# Tuning an antibody Fv against a BolA family protein

The starting design is an antibody Fv modelled against a BolA family transcriptional regulator from Candidatus Woesearchaeota.

Target sequence: MMELFEKIKTKIESTLCDSFVEVRNERSQHVGHSAGGAHVGIKVIYEGFKDKTIVEQHQMIYRILKDEMKTEIHSLQIETKVN

Starting design: VH: DVQLQESGPSLVKPSQTLSLTCSVTGDAEVDDFWSWIRKFPGNRLEYMGYVFGFGFYNYNPSLKSRISITRDTSKNQYYLDLNSVTTEDTATYYCANPLHPYWGQGTLVTVSA VL: DIVLTQSPATLSVTPGNSVSLSCRASQSVSNYLHWYQQKSHESPRLLIKYNSTRLSGIPSRFRGRGRGTRFRLSINSVETEDFGMYFCQQASTTPITFGGGTKLEIK

Binder residues carry H: (heavy chain) or L: (light chain), and target residues have no prefix. Numbering is sequential along each chain, not a standard antibody scheme. All structures and binding effects here are computed, and none is measured.

The Fv straddles a target helix. H:F33, H:Y50, H:F52, H:P98 and H:L99 gather around the face bearing V55, H58 and Q59, while H:F56 lies against H58, Y62 and I78. H:G55 and H:Y57 hydrogen-bond to a neighboring strand at L76 and Q77. The light chain holds the start of the helix and the loop before it, from K50 to E56.

## H:Y50->S, H:F56->R and H:Y57->S

What happens when three CDR-H2 aromatics become polar?

Prediction: The variant is a poorer predicted binder than the start. It cannot be placed reliably, so its contacts are unknown. Serines are probably too short to replace the tyrosine hydrogen bonds to H58 and Q77, and arginine brings charge to a largely nonpolar site.

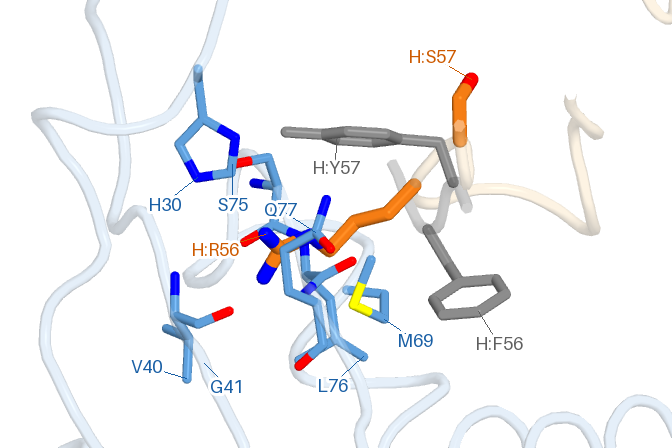
H:F56->R and H:Y57->S are overlaid on the earlier pose near M69, L76 and Q77, with old side chains gray, new ones orange and target residues blue. Dashes in these pictures mark polar contacts in a single prediction; the text counts only contacts that most of the models share.

## H:G53->M, H:L99->S and L:Y32->H

How do changes in CDR-H2, CDR-H3 and CDR-L1 add up?

Prediction: Computed binding is about unchanged, and the starting design stays. H:S99 gives up the leucine's contacts with V55, E56 and Q59. L:H32 keeps the backbone hydrogen bond to D51 but not those to K50 and K52, and adds contact with T53. H:M53 only grazes Y62, though H:D31 now rests against it. Gains and losses may cancel.

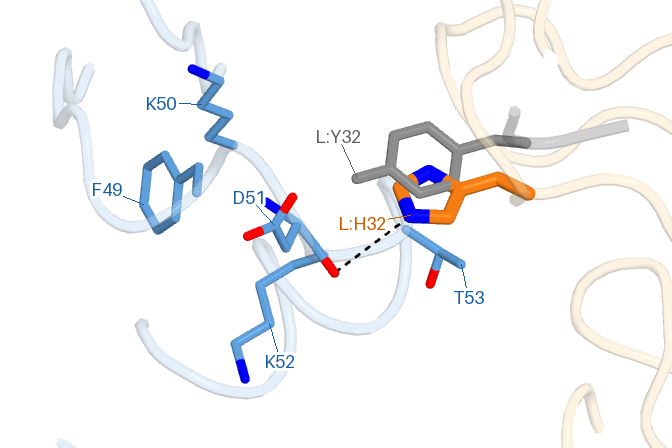
L:Y32->H is shown beside K50, D51, K52 and T53.

## H:G53->P and L:Y32->E

What about a rigid proline in CDR-H2 and an acid in CDR-L1?

Prediction: The calculation shows no clear preference, so neither mutation is kept. Glutamate would face a loop of mixed charge (K50, D51, K52), but the pose is too uncertain to explain the result.

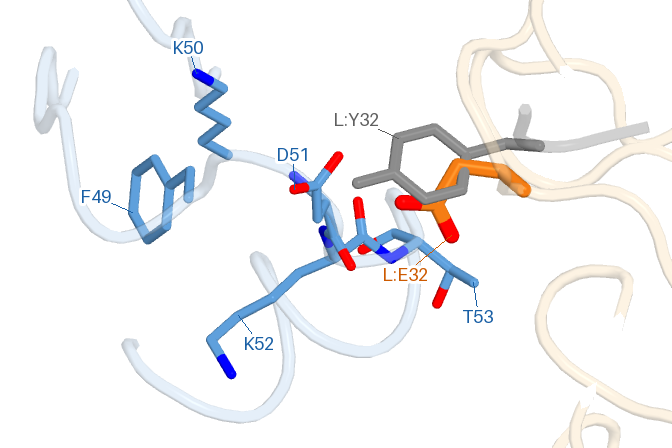
L:Y32->E appears with the loop from F49 to T53.

## H:F56->Q and H:L99->R

Can polar side chains replace two hydrophobic ones?

Prediction: The predicted effect is negative. No dependable pose emerges. H:F56 covered Y62 and I78, and H:L99 covered V55, surfaces that plausibly prefer nonpolar partners.

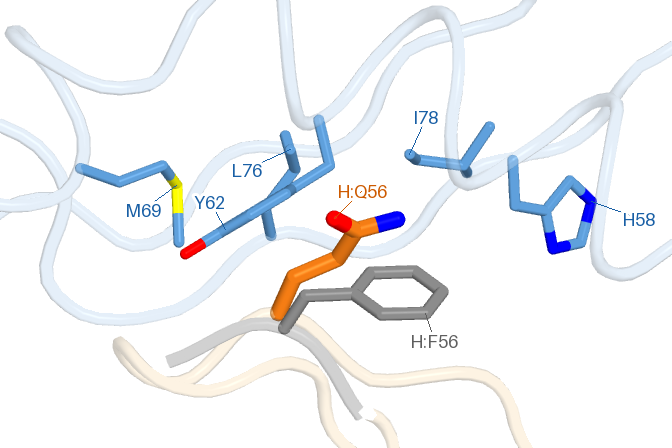
H:F56->Q is shown among H58, Y62, L76 and I78.

## H:Y50->L and L:A91->S

What follows from leucine in CDR-H2 and serine in CDR-L3?

Prediction: This variant is predicted to bind more weakly, and its placement is uncertain. Leucine cannot make the tyrosine's hydrogen bond to H58, while serine adds polarity where L:A91 sat against T53. Either could contribute.

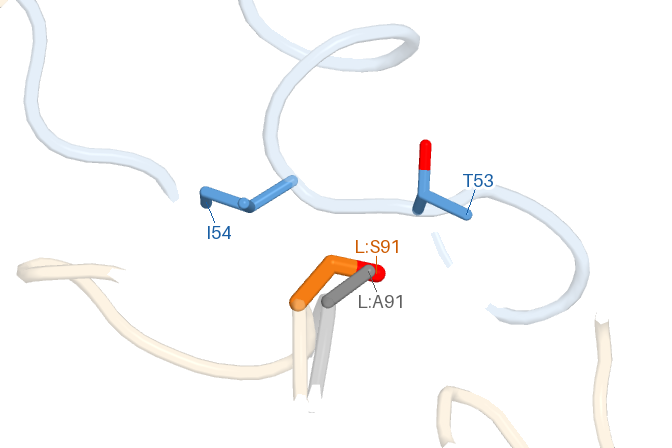
L:A91->S is overlaid on the earlier pose beside T53 and I54.

## H:F54->W, H:F56->L and L:A91->G

Does it help to enlarge one side chain and shrink two?

Prediction: The combination is disfavored by the calculation. H:F54 had only brushed Y62, H:F56 loses its ring, and glycine removes the methyl group next to T53. Without a trustworthy pose, the cause remains open.

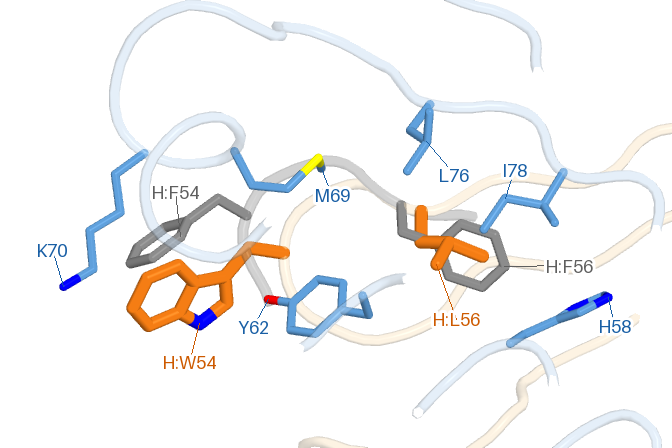
H:F54->W and H:F56->L are drawn near H58, Y62, M69 and I78.

## H:D31->N and H:F56->H

How does the Fv respond to a neutralized acid and a more polar ring?

Prediction: It becomes a poorer predicted binder, with no well-defined pose. H:D31 lay loosely near R63 and K66, so some attraction may be lost. Histidine may also suit I78 less than phenylalanine does.

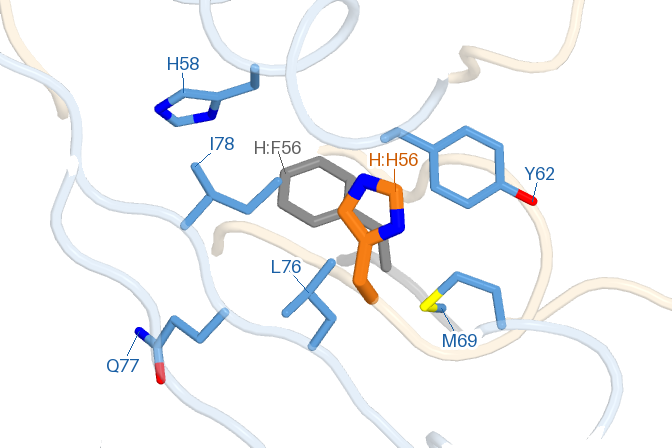
H:F56->H is shown with H58, Y62 and I78.

## H:Y57->E and L:T94->K

What if each chain receives a new charge?

Prediction: Binding is expected to weaken, and the start remains the best design so far. The pose is unresolved, but the mutations replace the tyrosine that bonded to Q77 and put a charge where L:T94 touched nonpolar I54.

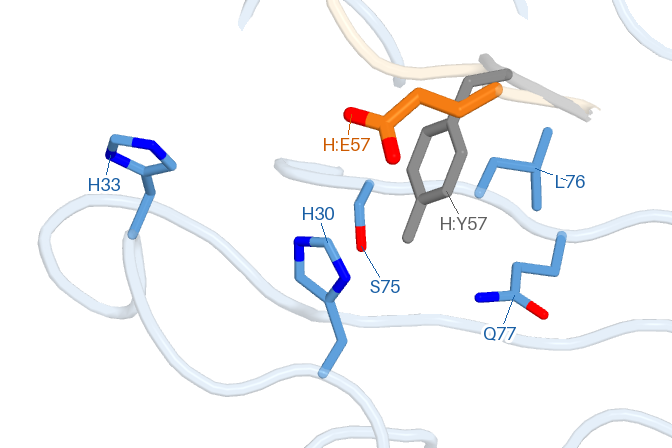
H:Y57->E appears beside S75, L76 and Q77.

## L:Y32->T

What does a small polar residue do at this CDR-L1 position?

Prediction: The variant is a better predicted binder and becomes the best design so far. Threonine gives up the tyrosine's hydrogen bonds to the backbone of K50, D51 and K52, and sits against K52 and T53. Meanwhile L:S30 gains a hydrogen bond to D51, framework L:R67 forms a salt bridge with it, and L:Y50 settles against E56. Removing the ring may let these neighbors approach the target.

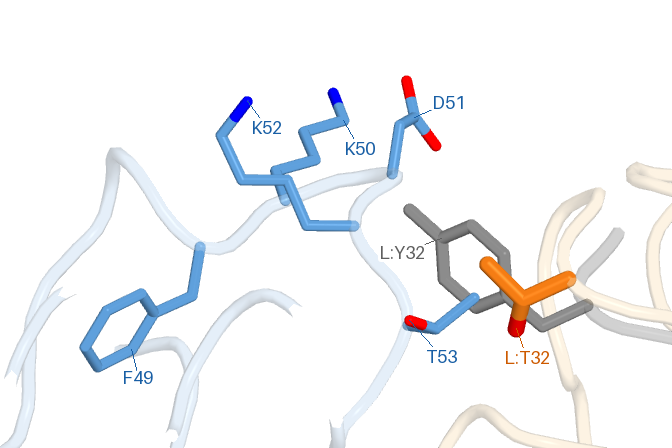
L:Y32->T is shown next to D51, K52 and T53.

## H:Y50->F

With L:T32 in place, what is the effect of removing one CDR-H2 hydroxyl?

Prediction: The predicted effect is negative. The ring still touches V55, but the hydrogen bond to H58 disappears. Since nothing else is mutated, this suggests that the hydroxyl itself matters.

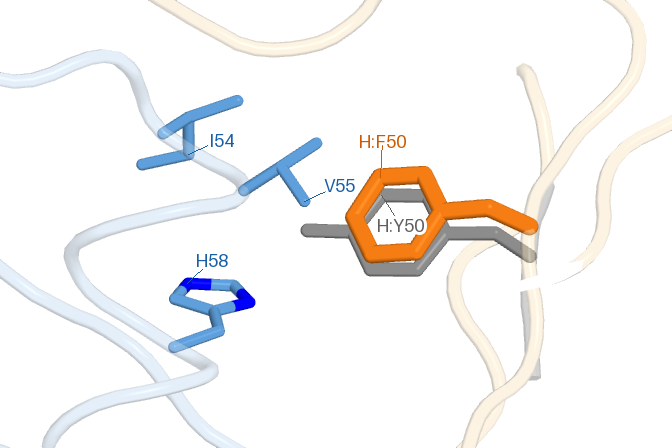
H:Y50->F is drawn with I54, V55 and H58.

## H:F56->W, H:L99->W and L:Y50->I

How do two tryptophans and a CDR-L2 isoleucine fare?

Prediction: The calculation disfavors them. H:W56 reaches I61 and M69 but leaves H58, and H:W99 touches V55 just as leucine did. L:I50 loses the hydrogen bond to E56. Despite new strand contacts, H:Y50 and H:P98 come away from V55, so the added bulk may disturb the fit on the helix.

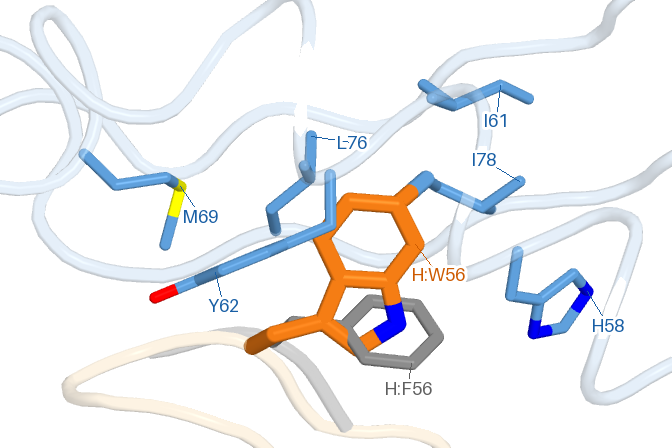
H:F56->W is shown among H58, I61, Y62 and M69.

## H:F56->W, L:H34->Y and L:S92->N

What does H:W56 do with different light-chain partners?

Prediction: This variant is predicted to bind more weakly. Tryptophan trades Y62 for Q77. L:Y34 gains contact with T53, while L:N92 stays marginal. L:T32 loses K52 and L:I96 loses I54, which may outweigh the gains.

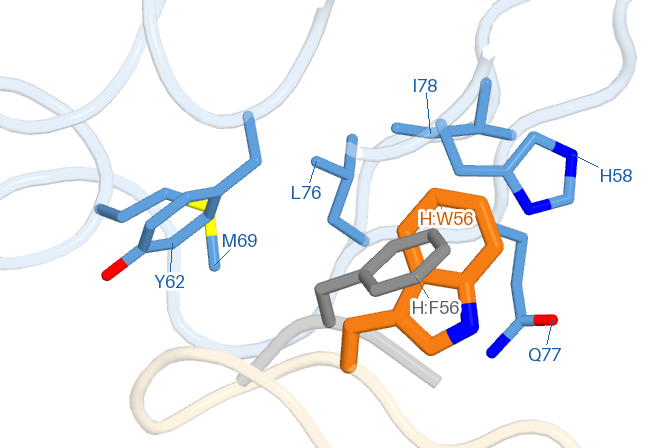
H:F56->W appears with H58, Y62, Q77 and I78.

## H:F54->D and L:A91->V

What comes of an acid in CDR-H2 and a branched side chain in CDR-L3?

Prediction: The variant is predicted to bind much more tightly, and both mutations are carried forward. L:V91 keeps the contact with T53 and the backbone hydrogen bond to I54, perhaps filling the space better than alanine. H:D54 has no lasting contact, so the backbone bond from H:F54 to Y62 is gone. H:F52 gains Q59, while L:I96 loses I54. These modest changes do not explain so large an effect.

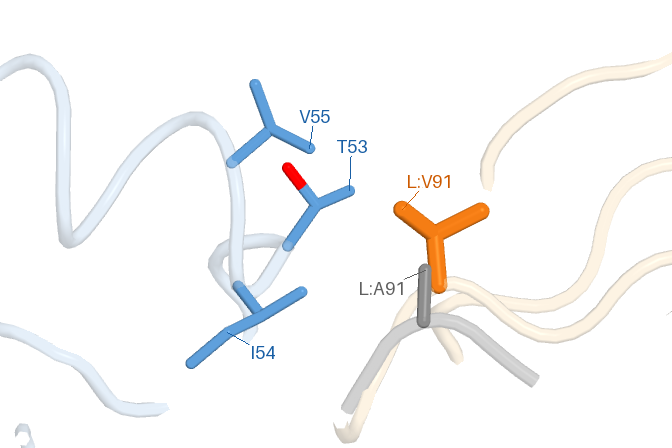
L:A91->V is shown beside T53, I54 and V55.

## H:G55->N, H:P98->L and L:T93->D

What happens when CDR-H2, CDR-H3 and CDR-L3 each receive a longer side chain?

Prediction: The calculation favors this variant, which becomes the best design so far. H:N55 keeps the backbone bond to L76, touches S75 and hydrogen-bonds to the backbone of M69 and H74. H:L98 rests on V55, which proline by now only skimmed. L:D93 moves from the fringe of I54 to lie against K81, a complementary charge, and bonds to the V82 backbone. The pose shifts, and H:Y57 gains a backbone bond to L76. Broader strand contact is a plausible cause, though no mutation is isolated.

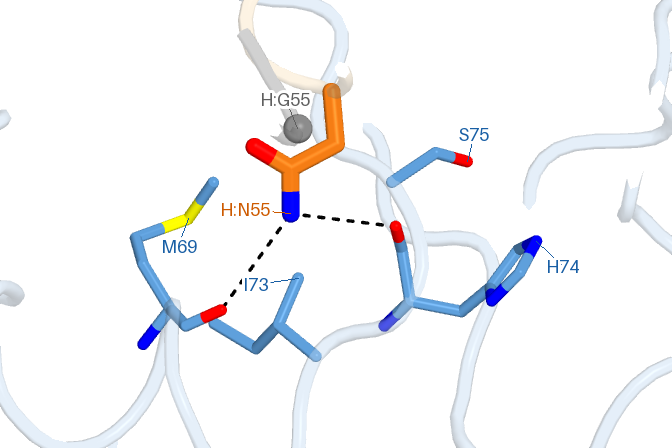
H:G55->N is drawn near M69, H74 and S75.

## H:N55->T, H:Y57->W and L:H34->N

How does the updated design take two CDR-H2 changes and one in CDR-L1?

Prediction: It becomes a much poorer predicted binder. H:T55 touches M69 and H74 but loses the amide's hydrogen bonds to them. H:W57 retains its backbone pairing with L76 and I78 and reaches E26, while L:N34 loses a faint contact with T53. L:S30 and L:N31 also lose backbone-mediated bonds to D51. Fewer hydrogen bonds on both chains may account for the drop.

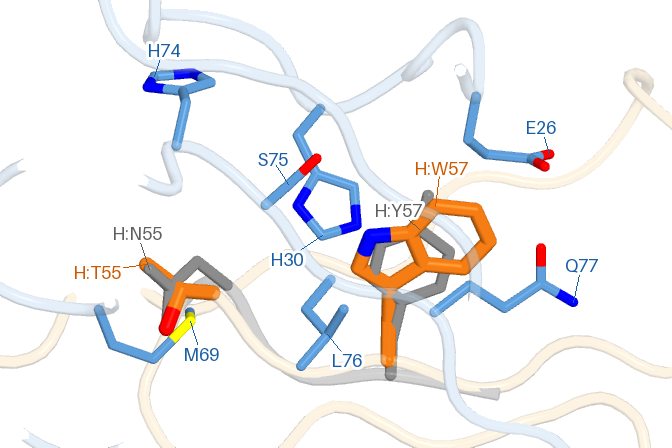
H:N55->T and H:Y57->W are shown with E26, M69, H74, L76 and Q77.

## H:G53->I, H:F56->V and L:N31->K

What do two branched CDR-H2 residues and a CDR-L1 lysine bring?

Prediction: The predicted effect is positive, and all three mutations are kept. H:I53 meets Y62, where glycine made no stable contact. H:V56 gives up H58 and M69 but holds Y62, L76 and I78. H:D54 now hydrogen-bonds to Y62, H:F33 reaches H58, and H:Y50 reaches I54. L:K31 loses a backbone hydrogen bond but stays against oppositely charged D51. The smaller valine may let its neighbors fit more closely, though the mutations share the credit.

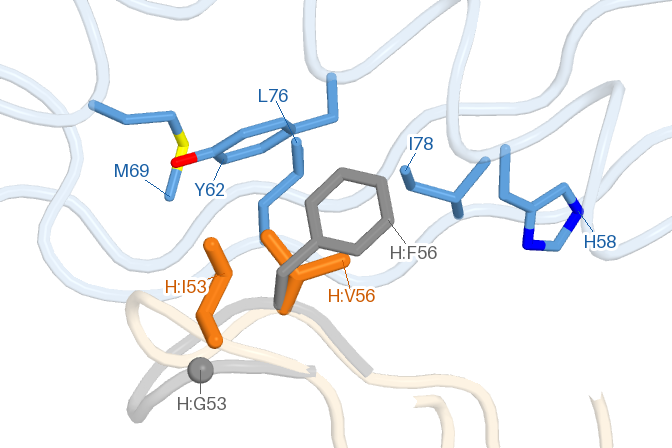
H:G53->I and H:F56->V appear among H58, Y62, L76 and I78.

## L:T32->D

What if the CDR-L1 threonine becomes an acid?

Prediction: Binding is expected to be weaker. Threonine lay against D51 and K52, whereas aspartate hardly reaches them. L:S30 also loses K50, and H:Y50 loses I54. Lost packing is a likely cause. Repulsion from D51 is less certain, since the earlier variant carrying glutamate here was roughly neutral.

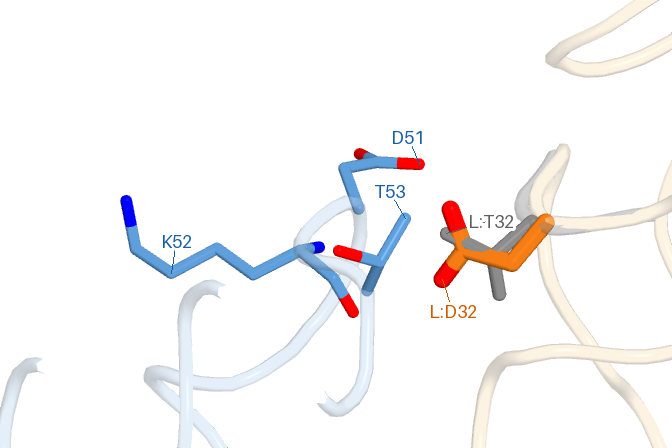
L:T32->D is shown beside D51, K52 and T53.

## H:Y50->L, L:S30->F and L:T94->Q

How do two nonpolar substitutions combine with a glutamine in CDR-L3?

Prediction: The variant is strongly disfavored by the calculation. H:L50 loses the hydrogen bond to H58 and most of its contact with I54 and H58. L:F30 touches K50 and V82 but forfeits serine's hydrogen bonds to D51, and H:Y59 loses its bond to Q77. L:Q94 adds hydrogen bonds to H58 and T80, apparently too little to compensate.

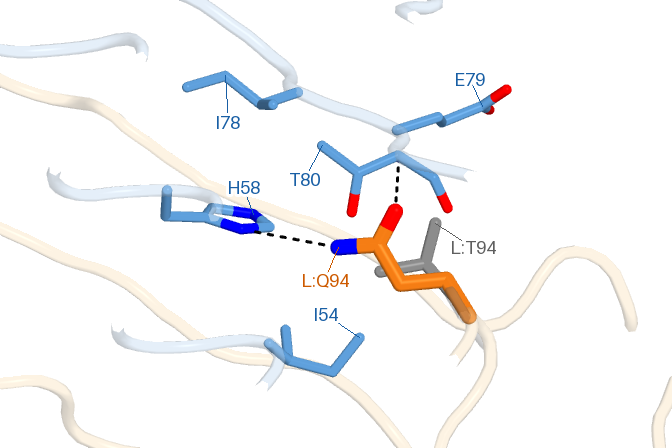
L:T94->Q is drawn with I54, H58, E79 and T80.

## What the target wants from a binder

The best design overall carries H:G53->I, H:F54->D, H:G55->N, H:F56->V, H:P98->L, L:N31->K, L:Y32->T, L:A91->V and L:T93->D. It is predicted to bind much more tightly than the start, with a confidently modelled interface.

Final design: VH: DVQLQESGPSLVKPSQTLSLTCSVTGDAEVDDFWSWIRKFPGNRLEYMGYVFIDNVYNYNPSLKSRISITRDTSKNQYYLDLNSVTTEDTATYYCANLLHPYWGQGTLVTVSA VL: DIVLTQSPATLSVTPGNSVSLSCRASQSVSKTLHWYQQKSHESPRLLIKYNSTRLSGIPSRFRGRGRGTRFRLSINSVETEDFGMYFCQQVSDTPITFGGGTKLEIK

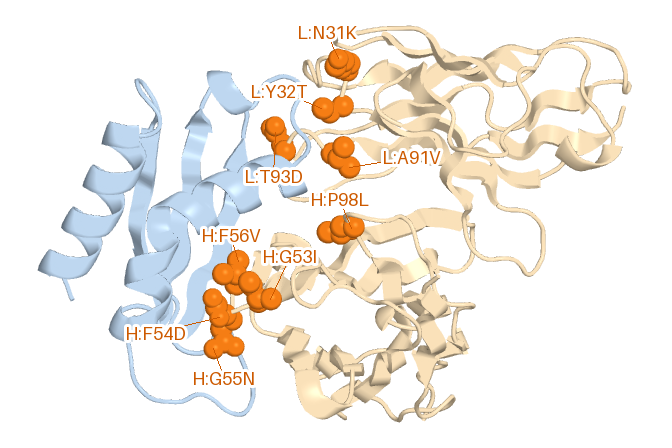
The whole final complex shows the target in pale blue and the binder in pale orange, with side chains that differ from the start as orange spheres.

On the helix, the predictions favor nonpolar cover and a well-placed hydroxyl. H:F33, H:L98 and H:L99 cover V55, L:V91 sits at T53 and I54, and tyrosine at H:50 hydrogen-bonds to H58. Y62 is met by H:F52, H:I53, H:V56 and a hydrogen bond from H:D54.

Along the strand, they favor backbone pairing, from H:N55 and H:Y57 to L76 and I78, and from L:T94 to T80. An amide at H:55 and an acid at L:93 suit the two ends. At the K50 to T53 loop, they favor a small neutral residue at L:32, with L:S30, L:K31 and L:R67 offering hydrogen bonds or positive charge to D51.

The clearest things to avoid, each tested alone, are removing the H:Y50 hydroxyl and putting aspartate at L:32. Polar residues and tryptophan at H:56, and replacements of H:Y57, also appear only in disfavored variants, but always alongside other mutations, so those warnings are less firm.